# A minibinder against a ChlI/MoxR AAA lid domain-containing protein

Target sequence: MQRVYEGINESVCTKIEIDDINRARDVVNDIHMEEKILDYIITIIQATRNPDEHKLDMSHLISFGASPRASIWLGKAAKAHAFLNSRGYVTPQDVKYLAPDVLRHRIILSYEAEAEGITTDDVIDNVLERIEVP

Starting binder sequence: MSEEEKEILFAGFSFALEVAKEFPNGKEVLKKILESVPHEYLKALEENEEFQEKVKEFEELFS

Modelled complex:
């Protein structure tokens, strides 16, 4: 079955590259993410921004939490990880596995945290330990 | 592994590269993702000539 979008094959190289990109996006976008996993990701990100609201005693350690956009990238990274591990769905383990690497450069620590020798990985590990896993 | 399954696997890998490009530590993120991939799948990916080219292009973005 031919796609209307591809009705004329006059620019083969460009169309091939576009099709490859679209195919990759379609496959991974079909990876299932239950609402509870999406909420878990969002909660992790929000905890870096408003720790007190999540019963985390670390507001004094964080100058700037991860941008809300980081939830999108963590979700996409978790989907990629699930897919390459032969799963059509994301688990909390996918999220926890990638969260340090995704978030390490999206959190800015306070001078107090730096003076105490606290790293962003320490903060991320604490968040992952304290936030309820769905 | 069928040829269709290999193409789907390569498409997923290509998406992982696109995701990894968005991080300042993209090489670390990609390595972390690939570290858990079953050996059978990594072998199938490495047999794809485009895989080597995409890995090289990706690494050049971070050199």
């Amino acid at each position: 079955m031919q796609r209307v979008y591809e009705g004329i094959n006059e620019s083969v190289c460009t169309k091939i590259e576009i099709d490859d990109i679209n195919r990759a996006r379609d496959v991974v976008n079909d990876i299932h993410m239950e609402e509870k996993i999406l909420d878990y990701i969002i909660t992790i990100i929000q905890a870096t921004r408003n720790p007190d609201e999540h019963k985390l005693d670390m507001s004094h350690l964080i100058s700037f939490g991860a941008s809300p956009r980081a939830s999108i990238w963590l979700g996409k990274a978790a989907k990629a990880h699930a897919f390459l591990n032969s799963r059509g769905y994301v688990t909390p383990q996918d999220v926890k596995y990638l969260a340090p690497d995704v978030l390490r450069h999206r959190i800015i620590l306070s001078y107090e945290a730096e003076a105490e020798g606290i790293t962003t990985d320490d903060v991320i590990d604490n968040v992952l330990e304290r936030i309820e896993v769905p | 592994m069928s040829e269709e399954e290999k193409e789907i696997l390569f498409a997923g890998f290509s998406f992982a590269l696109e995701v990894a490009k968005e991080f300042p530590n993209g090489k670390e993120v990609l390595k972390k993702i690939l570290e858990s991939v079953p050996h059978e799948y990594l072998k199938a990916l490495e047999e794809n000539e485009e895989f080597q080219e995409k890995v090289k292009e990706f690494e050049e973005l971070f050199s």

All structures and binding effects described here were computed, not measured.

## Contacts along the first two helices and their loops

The starting binder served as the parent sequence for F15E/E22F/K32A. Binder F15 had rested against target V28, K76 and A80, binder E22 against target W73, and binder K32 against target Y97, L98 and D101. Predicted binding was reduced, and no reliable complex emerged. Placing a charge in the largely nonpolar site of F15 was a plausible cost, although its effect could not be separated from those of the other mutations.

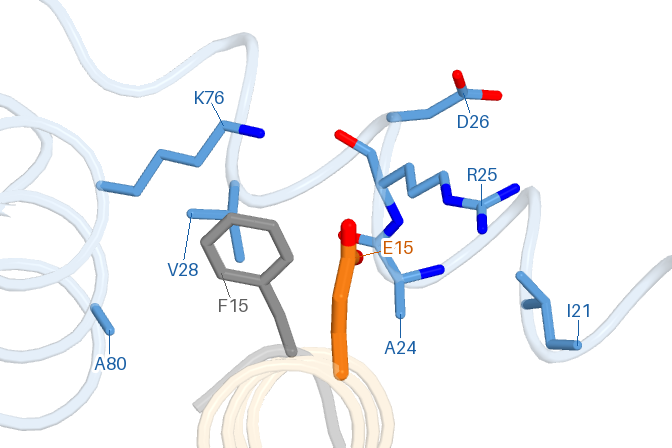
F15E laid onto the parent pose near target V28, K76 and A80, with the old side chain gray, the new one orange and target residues blue. Throughout, dashed lines are the polar contacts of just the one model drawn; the text goes by what most predictions agree on, which may be fewer bonds.

In F13I/K32R, binder F13 had only grazed target L84, whereas binder K32 had lain along target Y97, L98 and D101, its backbone hydrogen-bonded to Y97. The variant was a poorer predicted binder. Its placement on the target was uncertain, so contacts offered no explanation.

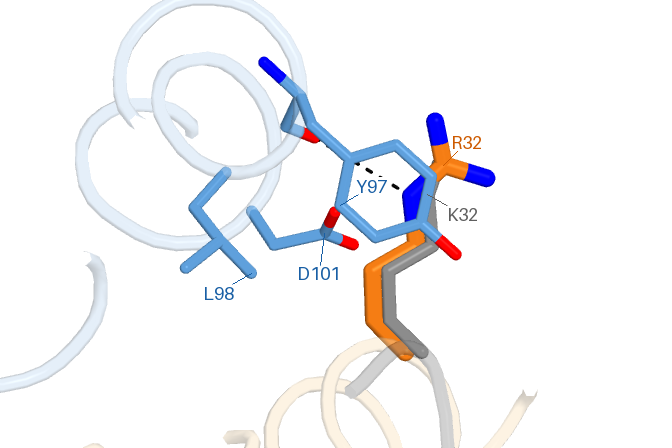
K32R beside target Y97, L98 and D101.

E28M/P38Q/Y41W altered both ends of the second helix. Binder E28 had formed a salt bridge with target R104, close to the like charge of D101. Binder P38 had brushed target L84 and N85, and binder Y41 had hydrogen-bonded to target S86. Computed binding went down. No dependable pose was found, but removing the carboxylate and the hydroxyl probably sacrificed both polar links.

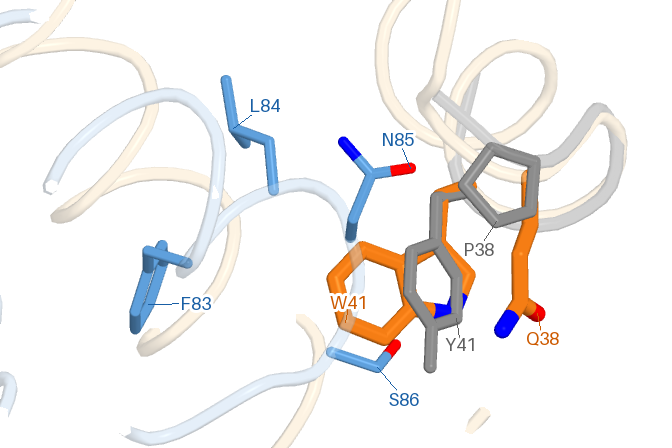
Y41W and P38Q laid onto the parent pose near target L84, N85 and S86.

The variant I8V/A16G/V37M changed a group of nonpolar residues. Binder I8 had leaned on target F83 and binder V37 on target L84, while binder A16 had scarcely reached target A80 and L84. The result was a predicted loss, without a well-defined complex. Valine may have fallen short of F83, and glycine may have loosened the first helix.

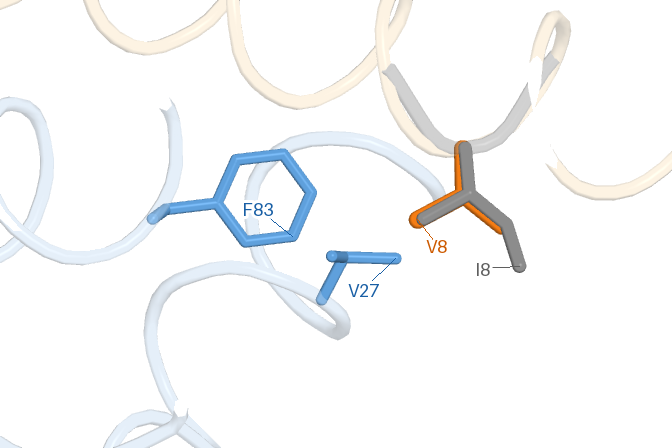
I8V laid onto the parent pose near target V27 and F83.

A11M/A16W/S36N enlarged three side chains. Binder A11 had touched target A24, binder A16 had skimmed target A80 and L84, and binder S36 had hydrogen-bonded to target H81 and N85. These mutations were predicted to diminish binding. The new contacts could not be assigned, though crowding at binder position 16 or 36 was one possible cause.

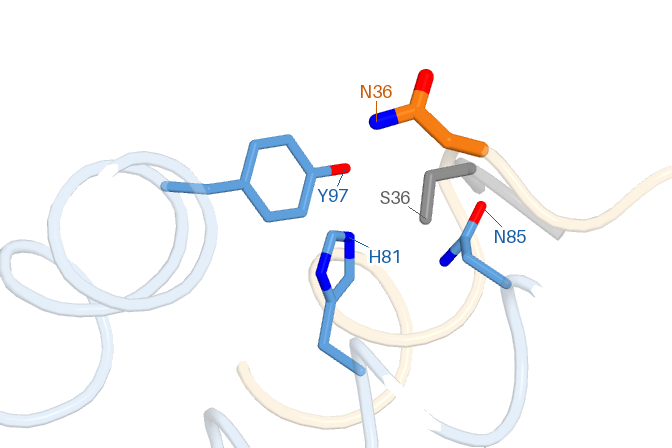
S36N laid onto the parent pose near target H81, N85 and Y97.

F15W/K32M expanded the binder ring that had met target V28, K76 and A80, and replaced the lysine beside target Y97, L98 and D101. Predicted binding was reduced, and the binding mode was left unresolved. The indole may have been too bulky, or the missing positive charge may have mattered near D101.

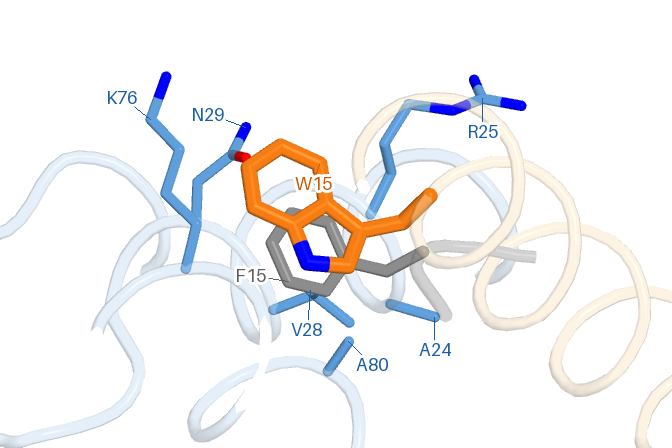
F15W among target A24, V28, K76 and A80.

In N25Q/K32N, binder N25 had contacted target H105 and hydrogen-bonded to the backbone of target D101, while binder K32 had spanned target Y97, L98 and D101. Computed binding went down, with no trustworthy pose to inspect. Asparagine plausibly lacked the reach to cover the surface that lysine had occupied.

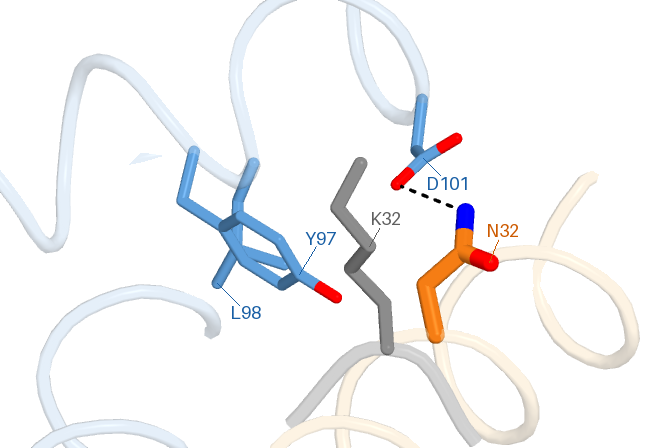
K32N next to target Y97, L98 and D101.

## The surfaces around target A24, W73 and A80

A11I/F23I/E50I introduced three isoleucines. Binder A11 had sat against target A24, binder F23 had contacted target W73 and V102 from a loop, and binder E50, in the fourth helix, had made no lasting contact. The outcome was a large predicted gain, and this variant became the parent sequence.

Binder I11 now reached target R23 as well as A24, binder I23 kept only the W73 contact, and binder I50 stayed clear of the target. Elsewhere, binder E7 gained a salt bridge with target R23, binder P24 settled against target W73, and binder E28 hydrogen-bonded to target H105. More nonpolar surface at position 11 and a smaller loop residue may have let the binder seat more closely, but no single mutation could be credited.

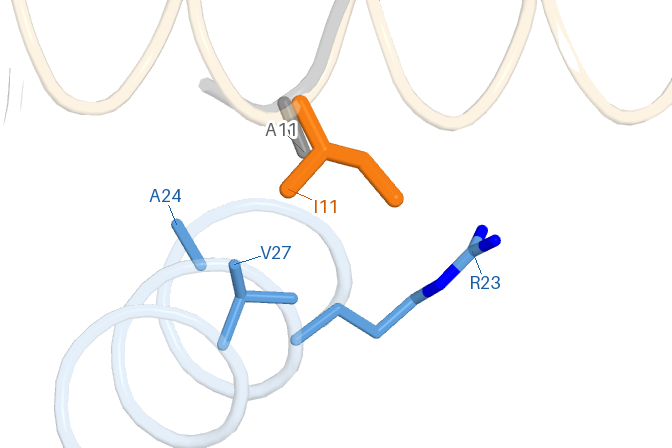
A11I facing target R23, A24 and V27.

F15L/E28D shortened two side chains of the new parent sequence. Binder F15 had contacted target V28 and A80, and binder E28 had engaged target R104 and H105. The variant was a poorer predicted binder. Leucine kept both partners of F15, and binder I11 picked up target F83, but binder D28 only grazed target D101 and H105. Aspartate, one methylene shorter than glutamate, apparently could not sustain the salt bridge and hydrogen bond.

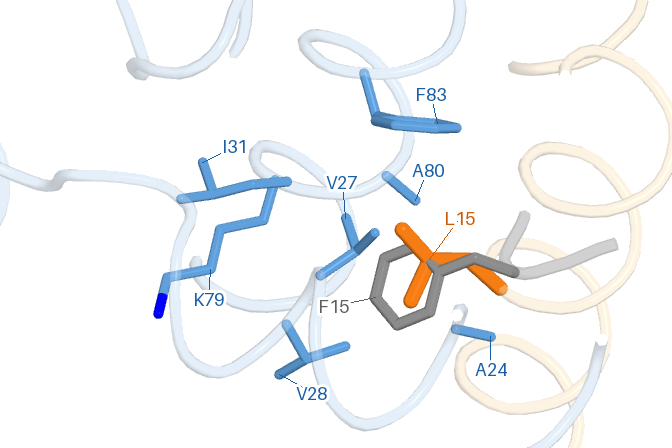
F15L among target A24, V27, V28, A80 and F83.

In L9A/F15Y/K32R, binder L9 had lightly touched target L84, binder F15 had met target V28 and A80, and binder K32 had covered target Y97, L98 and D101. A predicted loss followed. Binder Y15 added a contact with target A24, binder R32 added a salt bridge with target D101, and binder A9 still grazed L84. The contacts therefore did not account for the result.

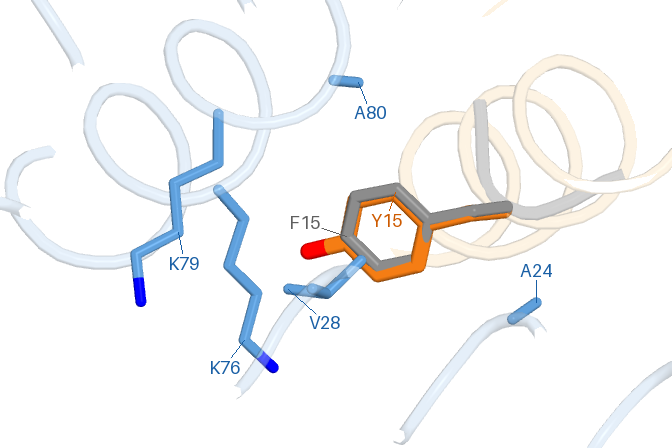
F15Y near target A24, V28 and A80.

## The margins of the interface

L9I/G12V/E35F involved residues with only glancing contacts: binder L9 with target L84, binder G12 with target F83 and L84, and binder E35 with target Y97. Computed binding went down sharply, and the binder could no longer be placed with confidence. Glycine allows helices to approach closely, so a branched valine at position 12 may have wedged them apart, although that mutation was not tested alone.

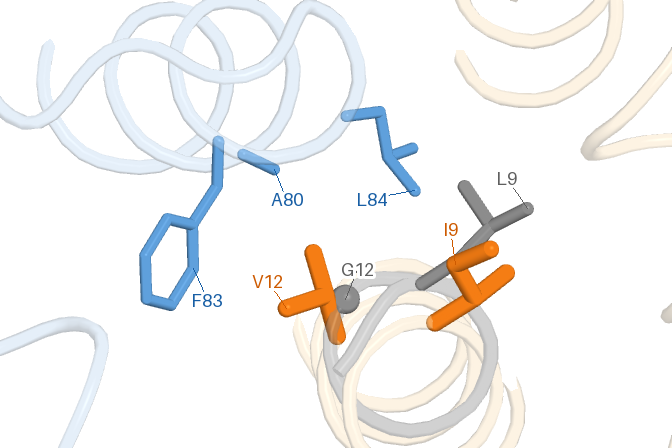
G12V and L9I opposite target A80, F83 and L84.

E53K/K54Y lay in the binder's fourth helix, where E53 had no persistent partner and K54 had just reached target D20. Predicted binding was reduced. Neither new side chain held a contact with the target, and binder I8 lost its packing against target F83. The contacts did not reveal how this distant change arose.

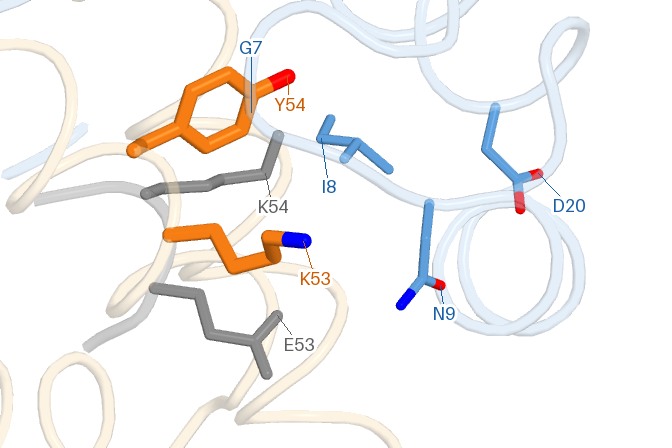
K54Y and E53K with target G7, I8, N9 and D20.

## The patch from target H81 to D101

In L9Y/K32N/S36T, binder L9 had skimmed target L84, binder K32 had lain across target Y97, L98 and D101, and binder S36 had hydrogen-bonded to target H81 and N85. This was a much poorer predicted binder. Binder Y9 pressed against L84, and binder T36 preserved the serine's bonds. Binder N32 hydrogen-bonded to D101 but no longer reached L98, and binder E28 lost its bond to target H105. As in the earlier K32N variant, a short side chain may have weakened the hold of the second helix.

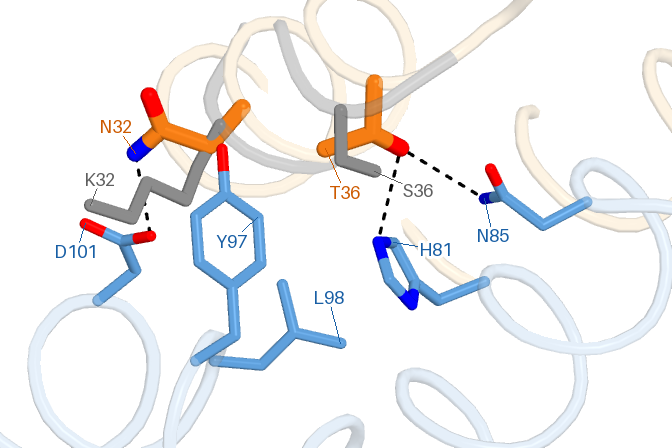
S36T and K32N along target H81, N85, Y97, L98 and D101.

F15Y/K32R revisited the binder ring on target V28 and A80 and the binder lysine on target Y97, L98 and D101. Predicted binding was essentially unchanged, and the parent sequence was retained. Both new residues preserved those contacts, and arginine added a salt bridge with D101 without evident net benefit. The comparison with L9A/F15Y/K32R pointed to L9A as the source of that earlier loss, perhaps because leucine supported the binder's own fold.

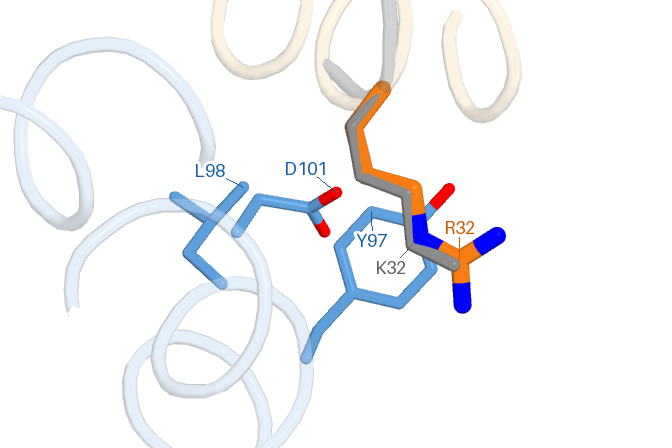
K32R alongside target Y97, L98 and D101.

## The sites at target D20 and N85

S14L/S36G replaced two binder serines. S14 had lacked a stable partner, while S36 had hydrogen-bonded to target H81 and N85 and rested against H81 and Y97. Predicted binding was improved, and both mutations entered the parent sequence.

Binder L14 packed against target D20, and the backbone of binder G36 hydrogen-bonded to target N85 and Y97. Binder Y41 also gained packing against target S86, although binder I33 lost contact with target H81. Leucine probably extended the contact surface, while glycine may have let the backbone approach the target. Their separate contributions remained unknown.

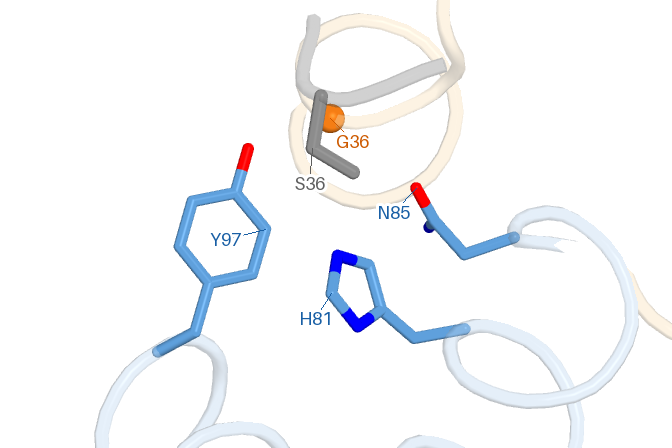
S36G facing target H81, N85 and Y97.

In E7H/V37I/E53K, binder E7 had formed a salt bridge with target R23, binder V37 had touched target L84, and binder E53 had made no regular contact. The combination was predicted to boost binding and became the parent sequence. Binder H7 hydrogen-bonded to target D20 in place of the salt bridge, and binder I37 stayed on L84. Binder K53 found no partner, and binder Y41 lost its packing against target S86. Less negative charge may have suited the acidic stretch around D20, or isoleucine may have covered L84 more fully.

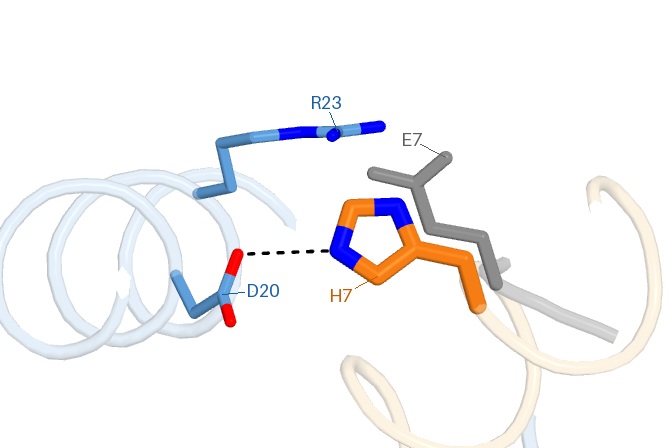
E7H beside target D20 and R23.

F15Y/G36L/K54R touched three binder helices. In this parent sequence, binder F15 had nestled among target A24, V27, V28, K79 and A80. Binder G36 had bonded to target N85 and Y97, and binder K54 had formed a salt bridge with target E17. The predicted loss was large.

Binder Y15 retained only V28 and A80, binder L36 lost the backbone bonds, and binder R54 merely brushed target I21. The links from binder K32 to target D101 and from binder Y41 to target S86 also lost their salt bridge and hydrogen bond, respectively. New contacts, including a hydrogen bond from binder E35 to target Y97, did not compensate. Because F15Y had been tolerated alongside K32R, bulk at position 36 and loss of the E17 pairing were the likelier causes.

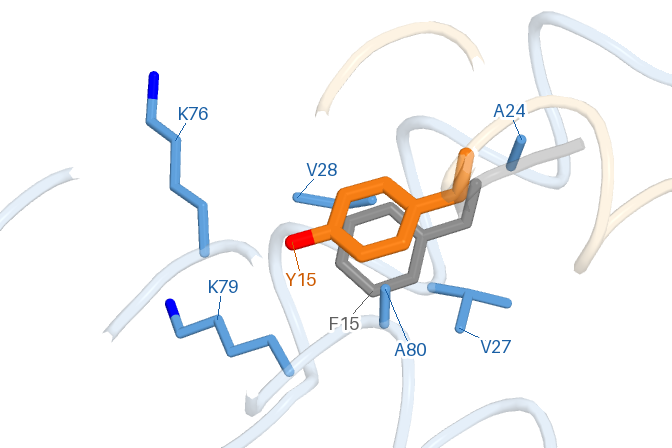
F15Y among target A24, V27, V28, K79 and A80.

## The interface as a whole

The best design carried E7H/A11I/S14L/F23I/S36G/V37I/E50I/E53K. It was a far better predicted binder than the starting sequence, with a confidently modelled interface.

Final binder sequence: MSEEEKHILFIGFLFALEVAKEIPNGKEVLKKILEGIPHEYLKALEENEIFQKKVKEFEELFS

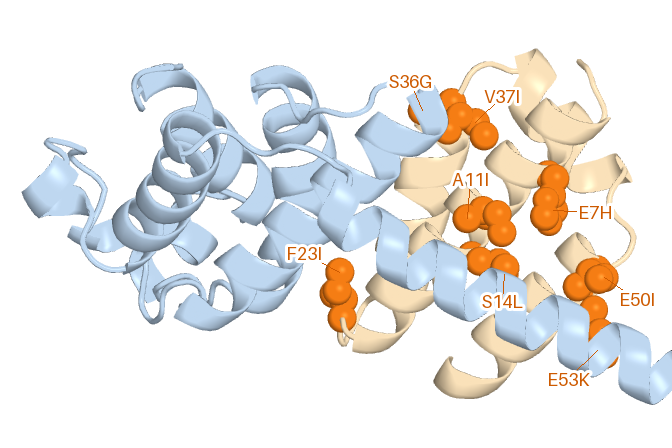
The final complex, with the target pale blue, the binder pale orange and side chains that differ from the start as orange spheres.

The predictions favored a broad nonpolar face on the binder. In the first helix, I11 and L14 covered the region of target D20 to A24, F15 filled the site around target V28 and A80, and I8 met target F83. Binder I23 and P24 lay on target W73, binder V29 and I33 on target V102 and L98, and binder I37 on target L84.

Around this face, the favored polar residues had enough length to reach their partners: glutamate at binder position 28 for target R104 and H105, and lysine or arginine at 32 for target Y97, L98 and D101. Binder H7, N25, Y41 and K54 added links to target D20, D101, S86 and E17, respectively. Glycine was favored at binder positions 12 and 36, where space appeared tight.

Since mutations came in groups, most warnings remained inferences. The predictions argued against charge or a tryptophan at binder position 15, shorter side chains at 28 and 32, alanine at 9, and added bulk at 12 or 36.